Q: The target, a viral endonuclease, has this sequence: MRKEEQKMWDRLKPQMQALGVKYDRVESPATAPDFPDLAYTWGRRHGFIEMKATEIDDKGRLDLRHFTPGQRRWLRNRSPGGATWLLIRVYGPEEMWLVLKGTFAFSVADRPTLLDIEPFTYLTHKGGVTAEWLRQWLLQA
The starting design, a 75-residue minibinder, has this one: MEKFKKFIIEIISEYLKEKGKSFEAKIYEEEDALIFLVYVNGRLRAIIDLEKKDLLFGFSDEQIKEKVLKVLRKA

Computed backbone of the complex, before any changes:
């Protein structure tokens, strides 16, 4: 899913720049394959974002097979020390984005439906990425 | 860790049985934690995430039970 994650980044980057967020896009190195796609600083907040693009299948499930057990562990294990996020773009009739805290990274471990993860989702957004929407979660810890 | 898995599943079972509900659990044993995904009526209702150091050294059986029940009551 590297191309789809690049499309997600192409949507995020202008909005992060507009907010003055300092960021690094991280390509997974061999020595740290589970490291998240994006590291950021905004004010006194440091955070990490793993990006995944998916669609809902015929049975109502999100296809998150490319979100690996290692990436899941990384987000969960680092969540006490700072902001770790799973950002999911869901393709469908309407553009949809889900934000999950790394605390709940395991909510998507077992072929989840949207209903499965709803109680564990921090924010849901329908429509394009805006600076206003990013402000709702990037500064949260 | 098998002892703690069985103990925690028993707590979940007793709580949900008293509520007239069956459940399914999927257990992930990580390096530093036991994580339980609890499904009721086919939906994920609770995530119980317990650190191994707390299970082995930090909590009594009663403290473990109270932590598990706290999560289940919120579900």
């Amino acid at each position: 899913m590297r191309k789809e994650e690049q499309k997600m980044w192409d949507r995020l980057k202008p909005q992060m720049q507009a907010l003055g967020v300092k960021y690094d896009r991280v390509e997974s190195p061999a020595t740290a394959p589970d490291f998240p796609d994006l590291a950021y600083t905004w004010g006194r907040r440091h955070g990490f974002i793993e990006m995944k693009a998916t669609e809902i299948d015929d049975k109502g499930r999100l296809d998150l097979r490319h979100f690996t057990p290692g990436q899941r562990r990384w987000l969960r294990n680092r969540s006490p020390g700072g902001a770790t996020w799973l950002l999911i773009r869901v393709y469908g009739p309407e553009e949809m984005w889900l934000v999950l805290k790394g605390t709940f990274a395991f909510s998507v471990a077992d072929r989840p439906t949207l209903l499965d993860i709803e109680p564990f989702t921090y924010l849901t957004h329908k429509g394009g990425v805006t600076a206003e929407w990013l402000r709702q979660w990037l500064l949260q810890a | 860790m098998e002892k703690f898995k069985k103990f925690i599943i028993e707590i979940i079972s007793e709580y949900l049985k008293e509520k007239g509900k069956s459940f399914e659990a999927k257990i992930y044993e990580e390096e530093d934690a036991l994580i339980f995904l609890v499904y009721v009526n086919g939906r994920l209702r609770a995530i119980i995430d317990l650190e191994k150091k707390d299970l082995l050294f930090g909590f009594s059986d009663e403290q473990i039970k109270e932590k598990v029940l706290k999560v289940l009551r919120k579900a």
Where do they meet?

A: The binder's strands lie against a largely helical patch of the target. Target F106 and F120 offer hydrophobic surface, flanked by positive R73 and R76 and negative D110 and D116. All structures and outcomes here are computed, not measured, and real binding may differ.

Q: Does predicted binding rise after L44P+I47L in the binder's third strand?

A: No, it stays about flat, so the start remains the working design. Proline lacks an amide hydrogen and loses L44's backbone hydrogen bond to target D116, packing only on that residue. Position 47 trades target S107 and F120 for F104 and F106. Losses and gains may cancel.

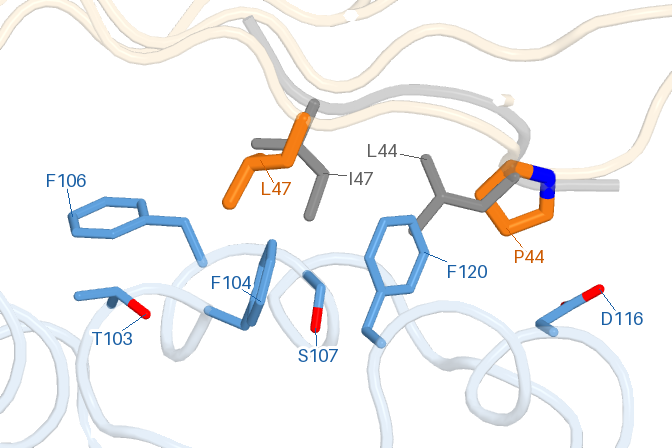
L44P+I47L near target F104, F106, D116 and F120, with old side chains gray, new ones orange and target residues blue. Each close-up shows one of several predicted models, with close polar atoms joined by dashes; a bond that most other predictions lack is treated as absent in the text.

Q: What consequence does Y28E+R43K+L44K have?

A: Predicted binding becomes far weaker, with no reliable pose. Y28, in the first strand, packs on target F106 and A109, R43 on L115, and L44 on S107, D116 and F120. Charges at 28 and 44 probably suit these greasy contacts poorly.

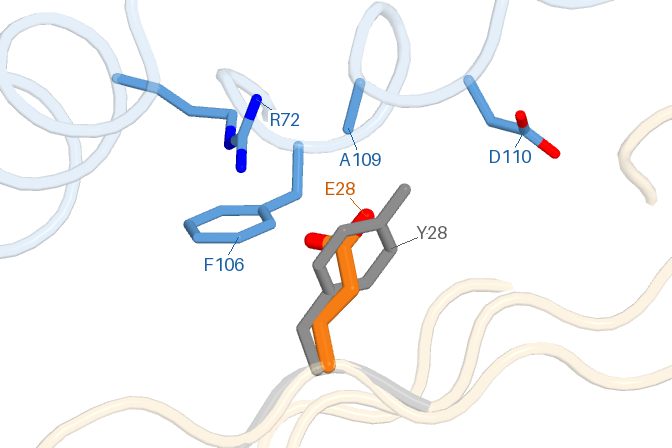
Y28E, laid onto the earlier pose, near target F106 and A109.

Q: Is Y28F+L37G an upgrade or a downgrade?

A: A large predicted downgrade, and the binder's placement is uncertain. Phenylalanine keeps the ring that meets target F106. L37 only grazes target F106, A109 and D110, but glycine there could destabilize the second strand. The two effects cannot be separated.

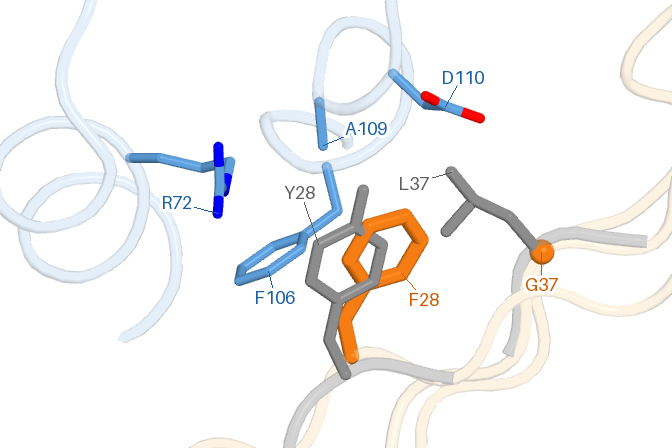
Y28F+L37G, laid onto the earlier pose, near target F106, A109 and D110.

Q: Would D32L+A33E+I35V be a gain or a loss?

A: A heavy predicted loss, without a trustworthy pose. Leucine cannot keep loop residue D32's salt bridge to target R76, which neighboring A33 just brushes. Valine shortens the second-strand side chain resting on target F106. Any of these may contribute.

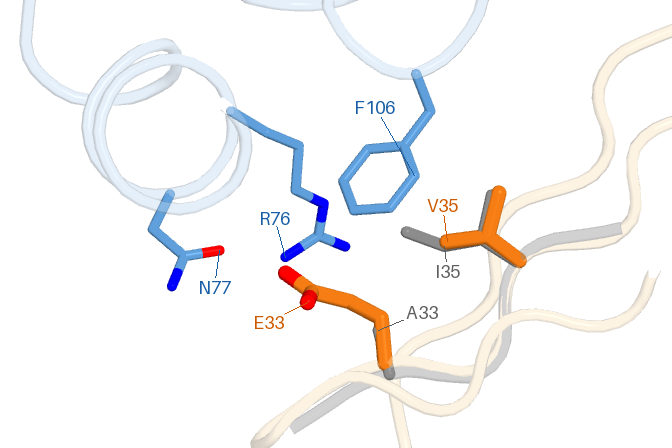
A33E+I35V, laid onto the earlier pose, near target R76 and F106.

Q: Does binding rise after K26T+L44R?

A: No, it is predicted to fall sharply, and no dependable pose emerges. Threonine gives up the salt bridge from K26, in the first strand, to target D110. Arginine puts a charge where leucine packs on target F120, plausibly a poor match.

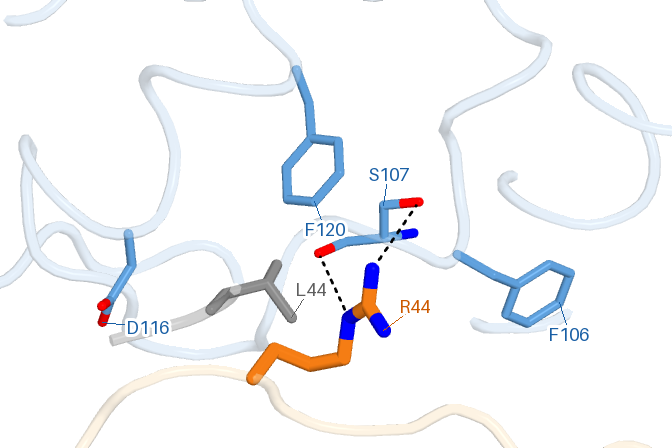
L44R near target S107, D116 and F120.

Q: What does K26M+Y39L+I47A do to binding?

A: It becomes much weaker in the prediction, with the pose unresolved. Methionine and leucine cannot replace K26's salt bridge and Y39's hydrogen bond to target D110. Alanine also removes most of the bulk against target S107 and F120.

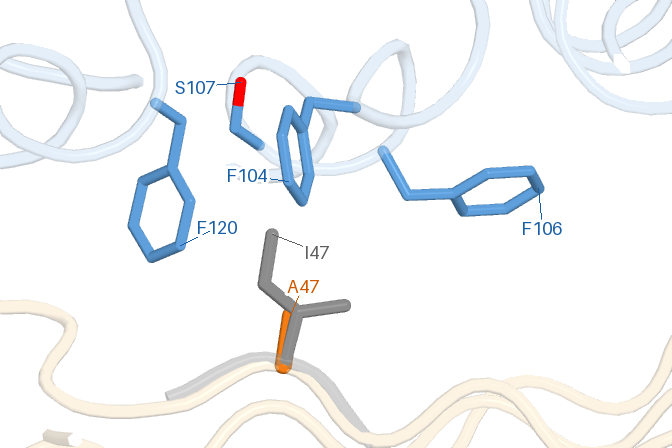
I47A, laid onto the earlier pose, near target S107 and F120.

Q: Is D32N+L44P+I47L an upgrade or a downgrade?

A: A predicted upgrade, and it becomes the working design. P44 packs on target D116 and F120, and L47 on F104 and F106. Neutral N32 only skims target R76 and N77, while binder E51 picks up a salt bridge to R76. Since L44P+I47L alone is level, D32N makes the difference in this background, perhaps by favoring that new pairing.

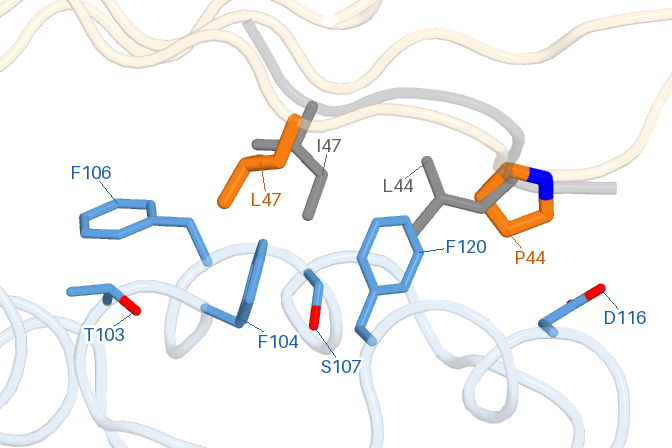
L44P+I47L near target F104, F106, D116 and F120.

Q: Would Y28R+E51T be a gain or a loss?

A: A large predicted loss, leaving no credible pose. Threonine forfeits the third strand's new salt bridge from E51 to target R76. Arginine replaces the ring on target F106 and may be repelled by nearby target R72 and R73.

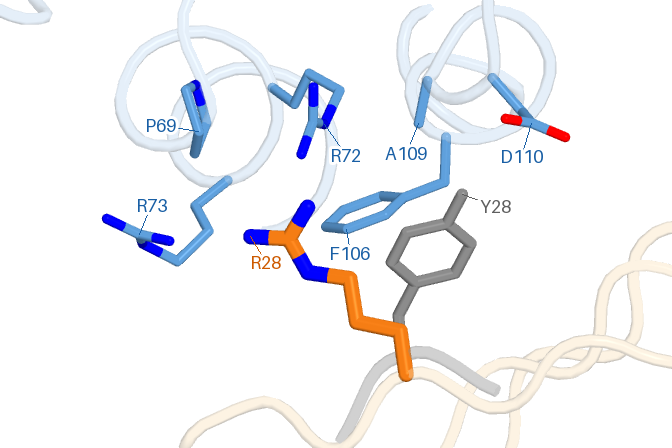
Y28R, laid onto the earlier pose, near target R72, R73 and F106.

Q: Does binding rise after I12V+E24S?

A: Yes, predicted binding rises, and both substitutions join the working design. Position 12 is in the first helix and 24 in the first strand. Neither touches the target steadily before or after, so their contacts do not explain the gain.

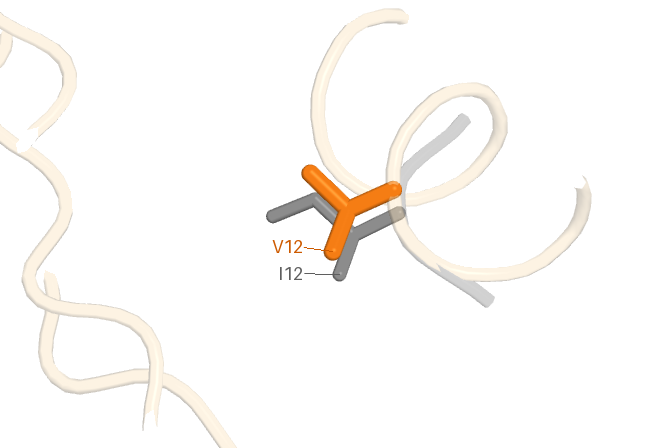
I12V, with no target residue close enough to be drawn.

Q: What consequence does E30D+L47I have?

A: Predicted binding becomes far weaker. In the first strand, the shorter D30 still packs on target R73 and hydrogen-bonds to N77, but loses E30's salt bridge to R73 and its packing on F106. I47 adds target F120 to leucine's F104, F106 and S107, while binder P44 loses F120. Binder K26 and Y39 regain bonds to target D110, which the working design lacks, evidently without compensating.

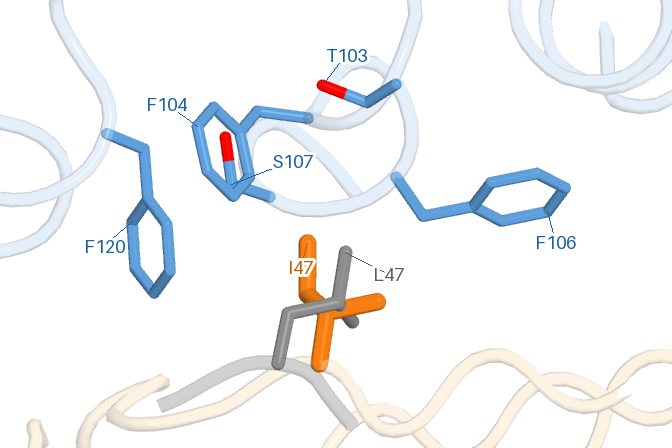
L47I near target F104, F106, S107 and F120.

Q: Is R43L+P44K+E51D an upgrade or a downgrade?

A: A steep predicted downgrade, with no settled pose. Leucine alters the contact with target L115, lysine brings charge beside target F120, and aspartate may be too short to reach target R76. No single cause stands out.

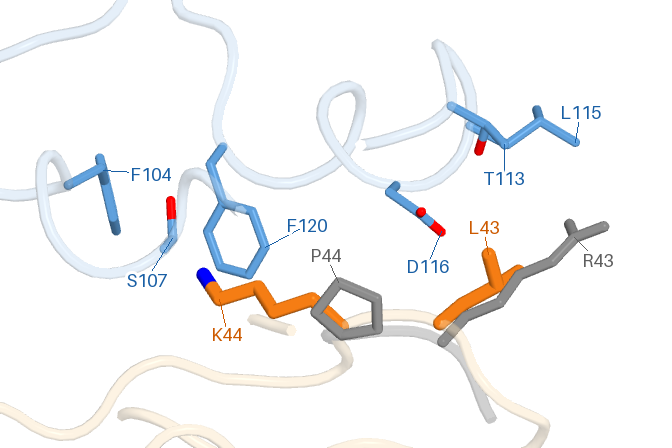
R43L+P44K, laid onto the earlier pose, near target L115, D116 and F120.

Q: Would E30Q+A33R+I35K be a gain or a loss?

A: A major predicted loss, and the pose is unreliable. Glutamine removes the charge that pairs with target R73. The other substitutions add positive charge near target R76, and lysine replaces I35's hydrophobic contact with target F106. Repulsion is a reasonable suspect.

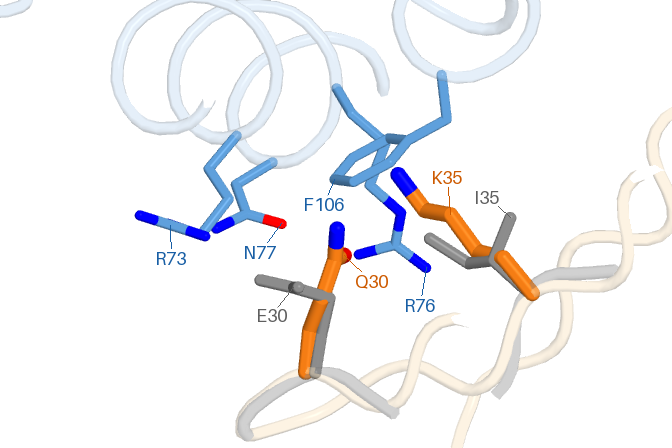
E30Q+I35K, laid onto the earlier pose, near target R73, R76 and F106.

Q: Does binding rise after N32D+P44L+L47N?

A: No, the prediction drops steeply. D32 recovers its salt bridge to target R76, and L44 its backbone hydrogen bond to target D116. N47 hydrogen-bonds to target S107 and packs on F120, but leaves F104 and F106. That lost hydrophobic packing may matter, though the reversions share suspicion.

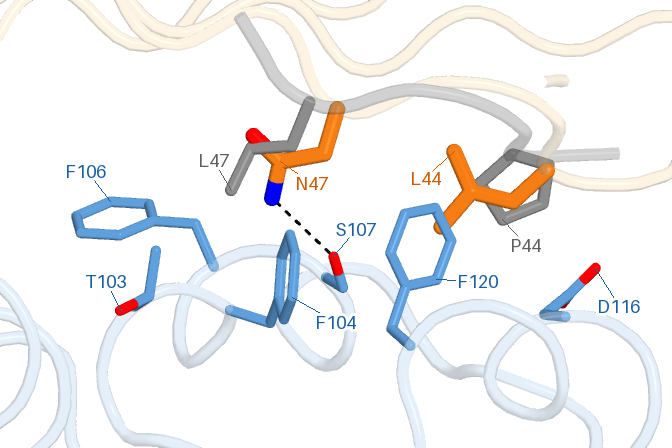
P44L+L47N near target F104, F106, S107, D116 and F120.

Q: What does I35V+R43G do to binding?

A: It is predicted to become much weaker. V35 still packs on target F106, but G43 loses arginine's contact with target L115. Binder P44 also leaves target F120, and binder L37 shifts from target S107 to A109. Glycine may loosen the third strand, although valine is not cleared.

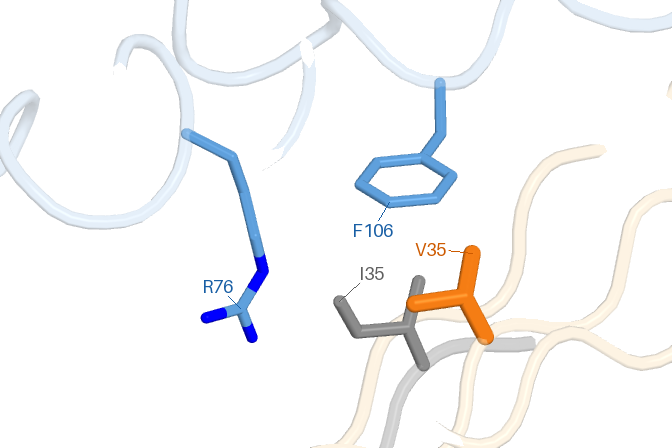
I35V near target R76 and F106.

Q: Is N32D+L47V an upgrade or a downgrade?

A: A large predicted downgrade. D32 forms a salt bridge to target R76 while binder E51 loses its own. The smaller V47 keeps target F104 and S107 and gains F120, but loses F106. Either exchange could be costly, and renewed bonds to target D110 again bring no rescue.

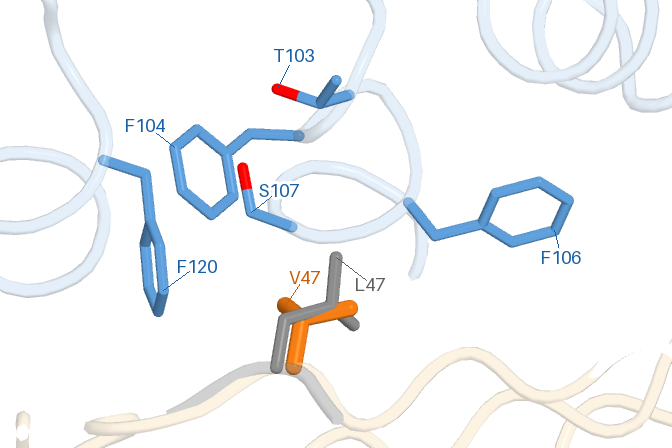
L47V near target F104, F106, S107 and F120.

Q: Would I35Q+R45W+D49G be a gain or a loss?

A: A severe predicted loss, with no convincing pose. Glutamine puts a polar group against target F106. In the third strand, glycine removes D49's salt bridge to target R76, and bulky tryptophan replaces R45, which lightly touches target P119 and F120. Each could hurt.

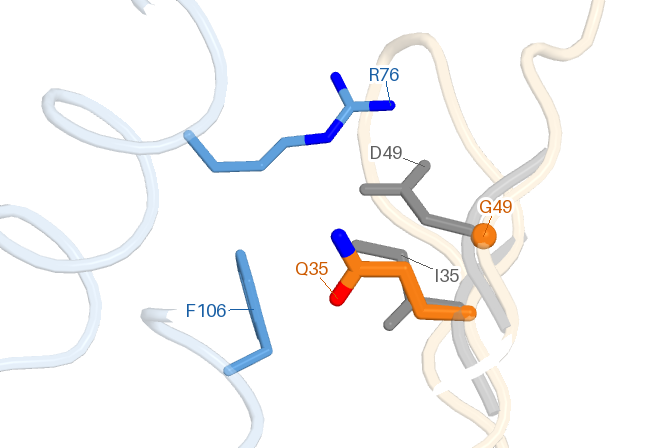
I35Q+D49G, laid onto the earlier pose, near target R76 and F106.

Q: Does binding rise after E30D+E51Y?

A: No, predicted binding falls a long way, and the pose is in doubt. The acid paired with target R73 is shortened, and E51's charge facing target R76 disappears. Weaker pairing with these arginines is a plausible explanation.

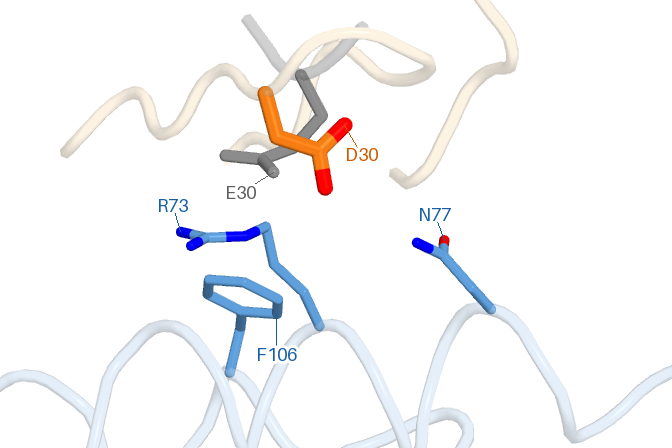
E30D near target R73, N77 and F106.

Q: What consequence does I35V+R45K+L47I have?

A: Predicted binding becomes far weaker, with no secure pose. All are conservative changes, but 35 and 47 both pack on target F106, so small differences in shape may add up. R45 has only a marginal contact with target P119 and F120.

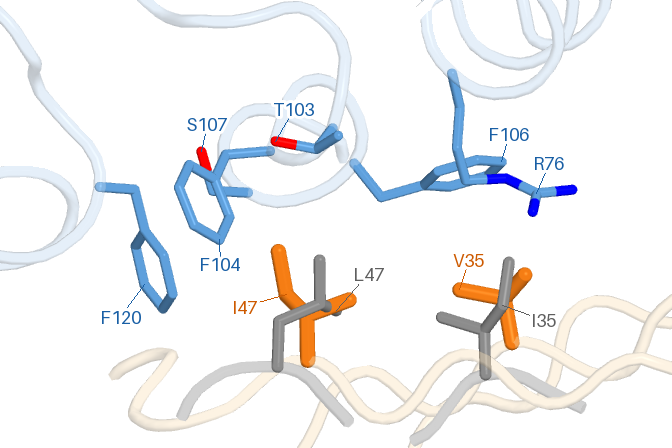
I35V+L47I near target F104, F106 and F120.

Q: Which design comes out best overall?

A: The one carrying I12V+E24S+D32N+L44P+I47L. It has a confidently modelled interface and is predicted to bind far better than the start: MEKFKKFIIEIVSEYLKEKGKSFSAKIYEEENALIFLVYVNGRPRALIDLEKKDLLFGFSDEQIKEKVLKVLRKA

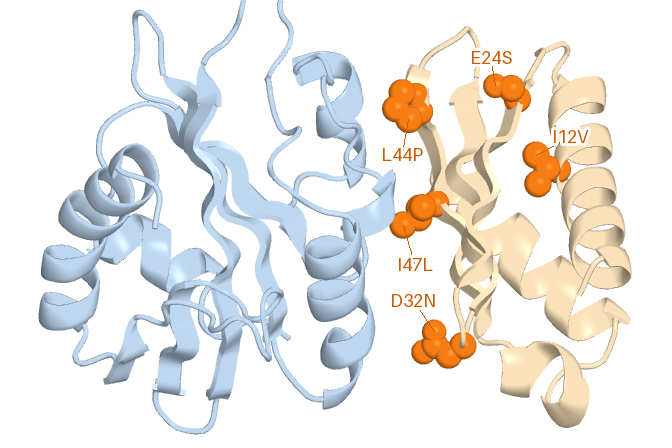
The final complex, target pale blue and binder pale orange, with side chains that differ from the start as orange spheres.

Q: What does this target want from a binder?

A: The predictions favor hydrophobic packing around target F106, supplied by binder Y28, I35 and L47, with leucine also reaching target F104 and S107. Binder L37 rests on target S107, P44 on D116 and F120, and R43 on L115.

Beside that patch, they favor acids facing the target's arginines: the long glutamate at 30 for R73, and D49 and E51 for R76. Neutral asparagine is preferred at binder position 32, at least alongside P44 and L47. Bonds to target D110 appear dispensable in the best design.

The predictions disfavor charged or polar replacements at 28, 35 and 47, positive charge at 44, shortened or removed acids at 30, 49 and 51, and glycine in the contacting strands. These substitutions all come in combinations, so the pattern is firmer than the verdict on any one.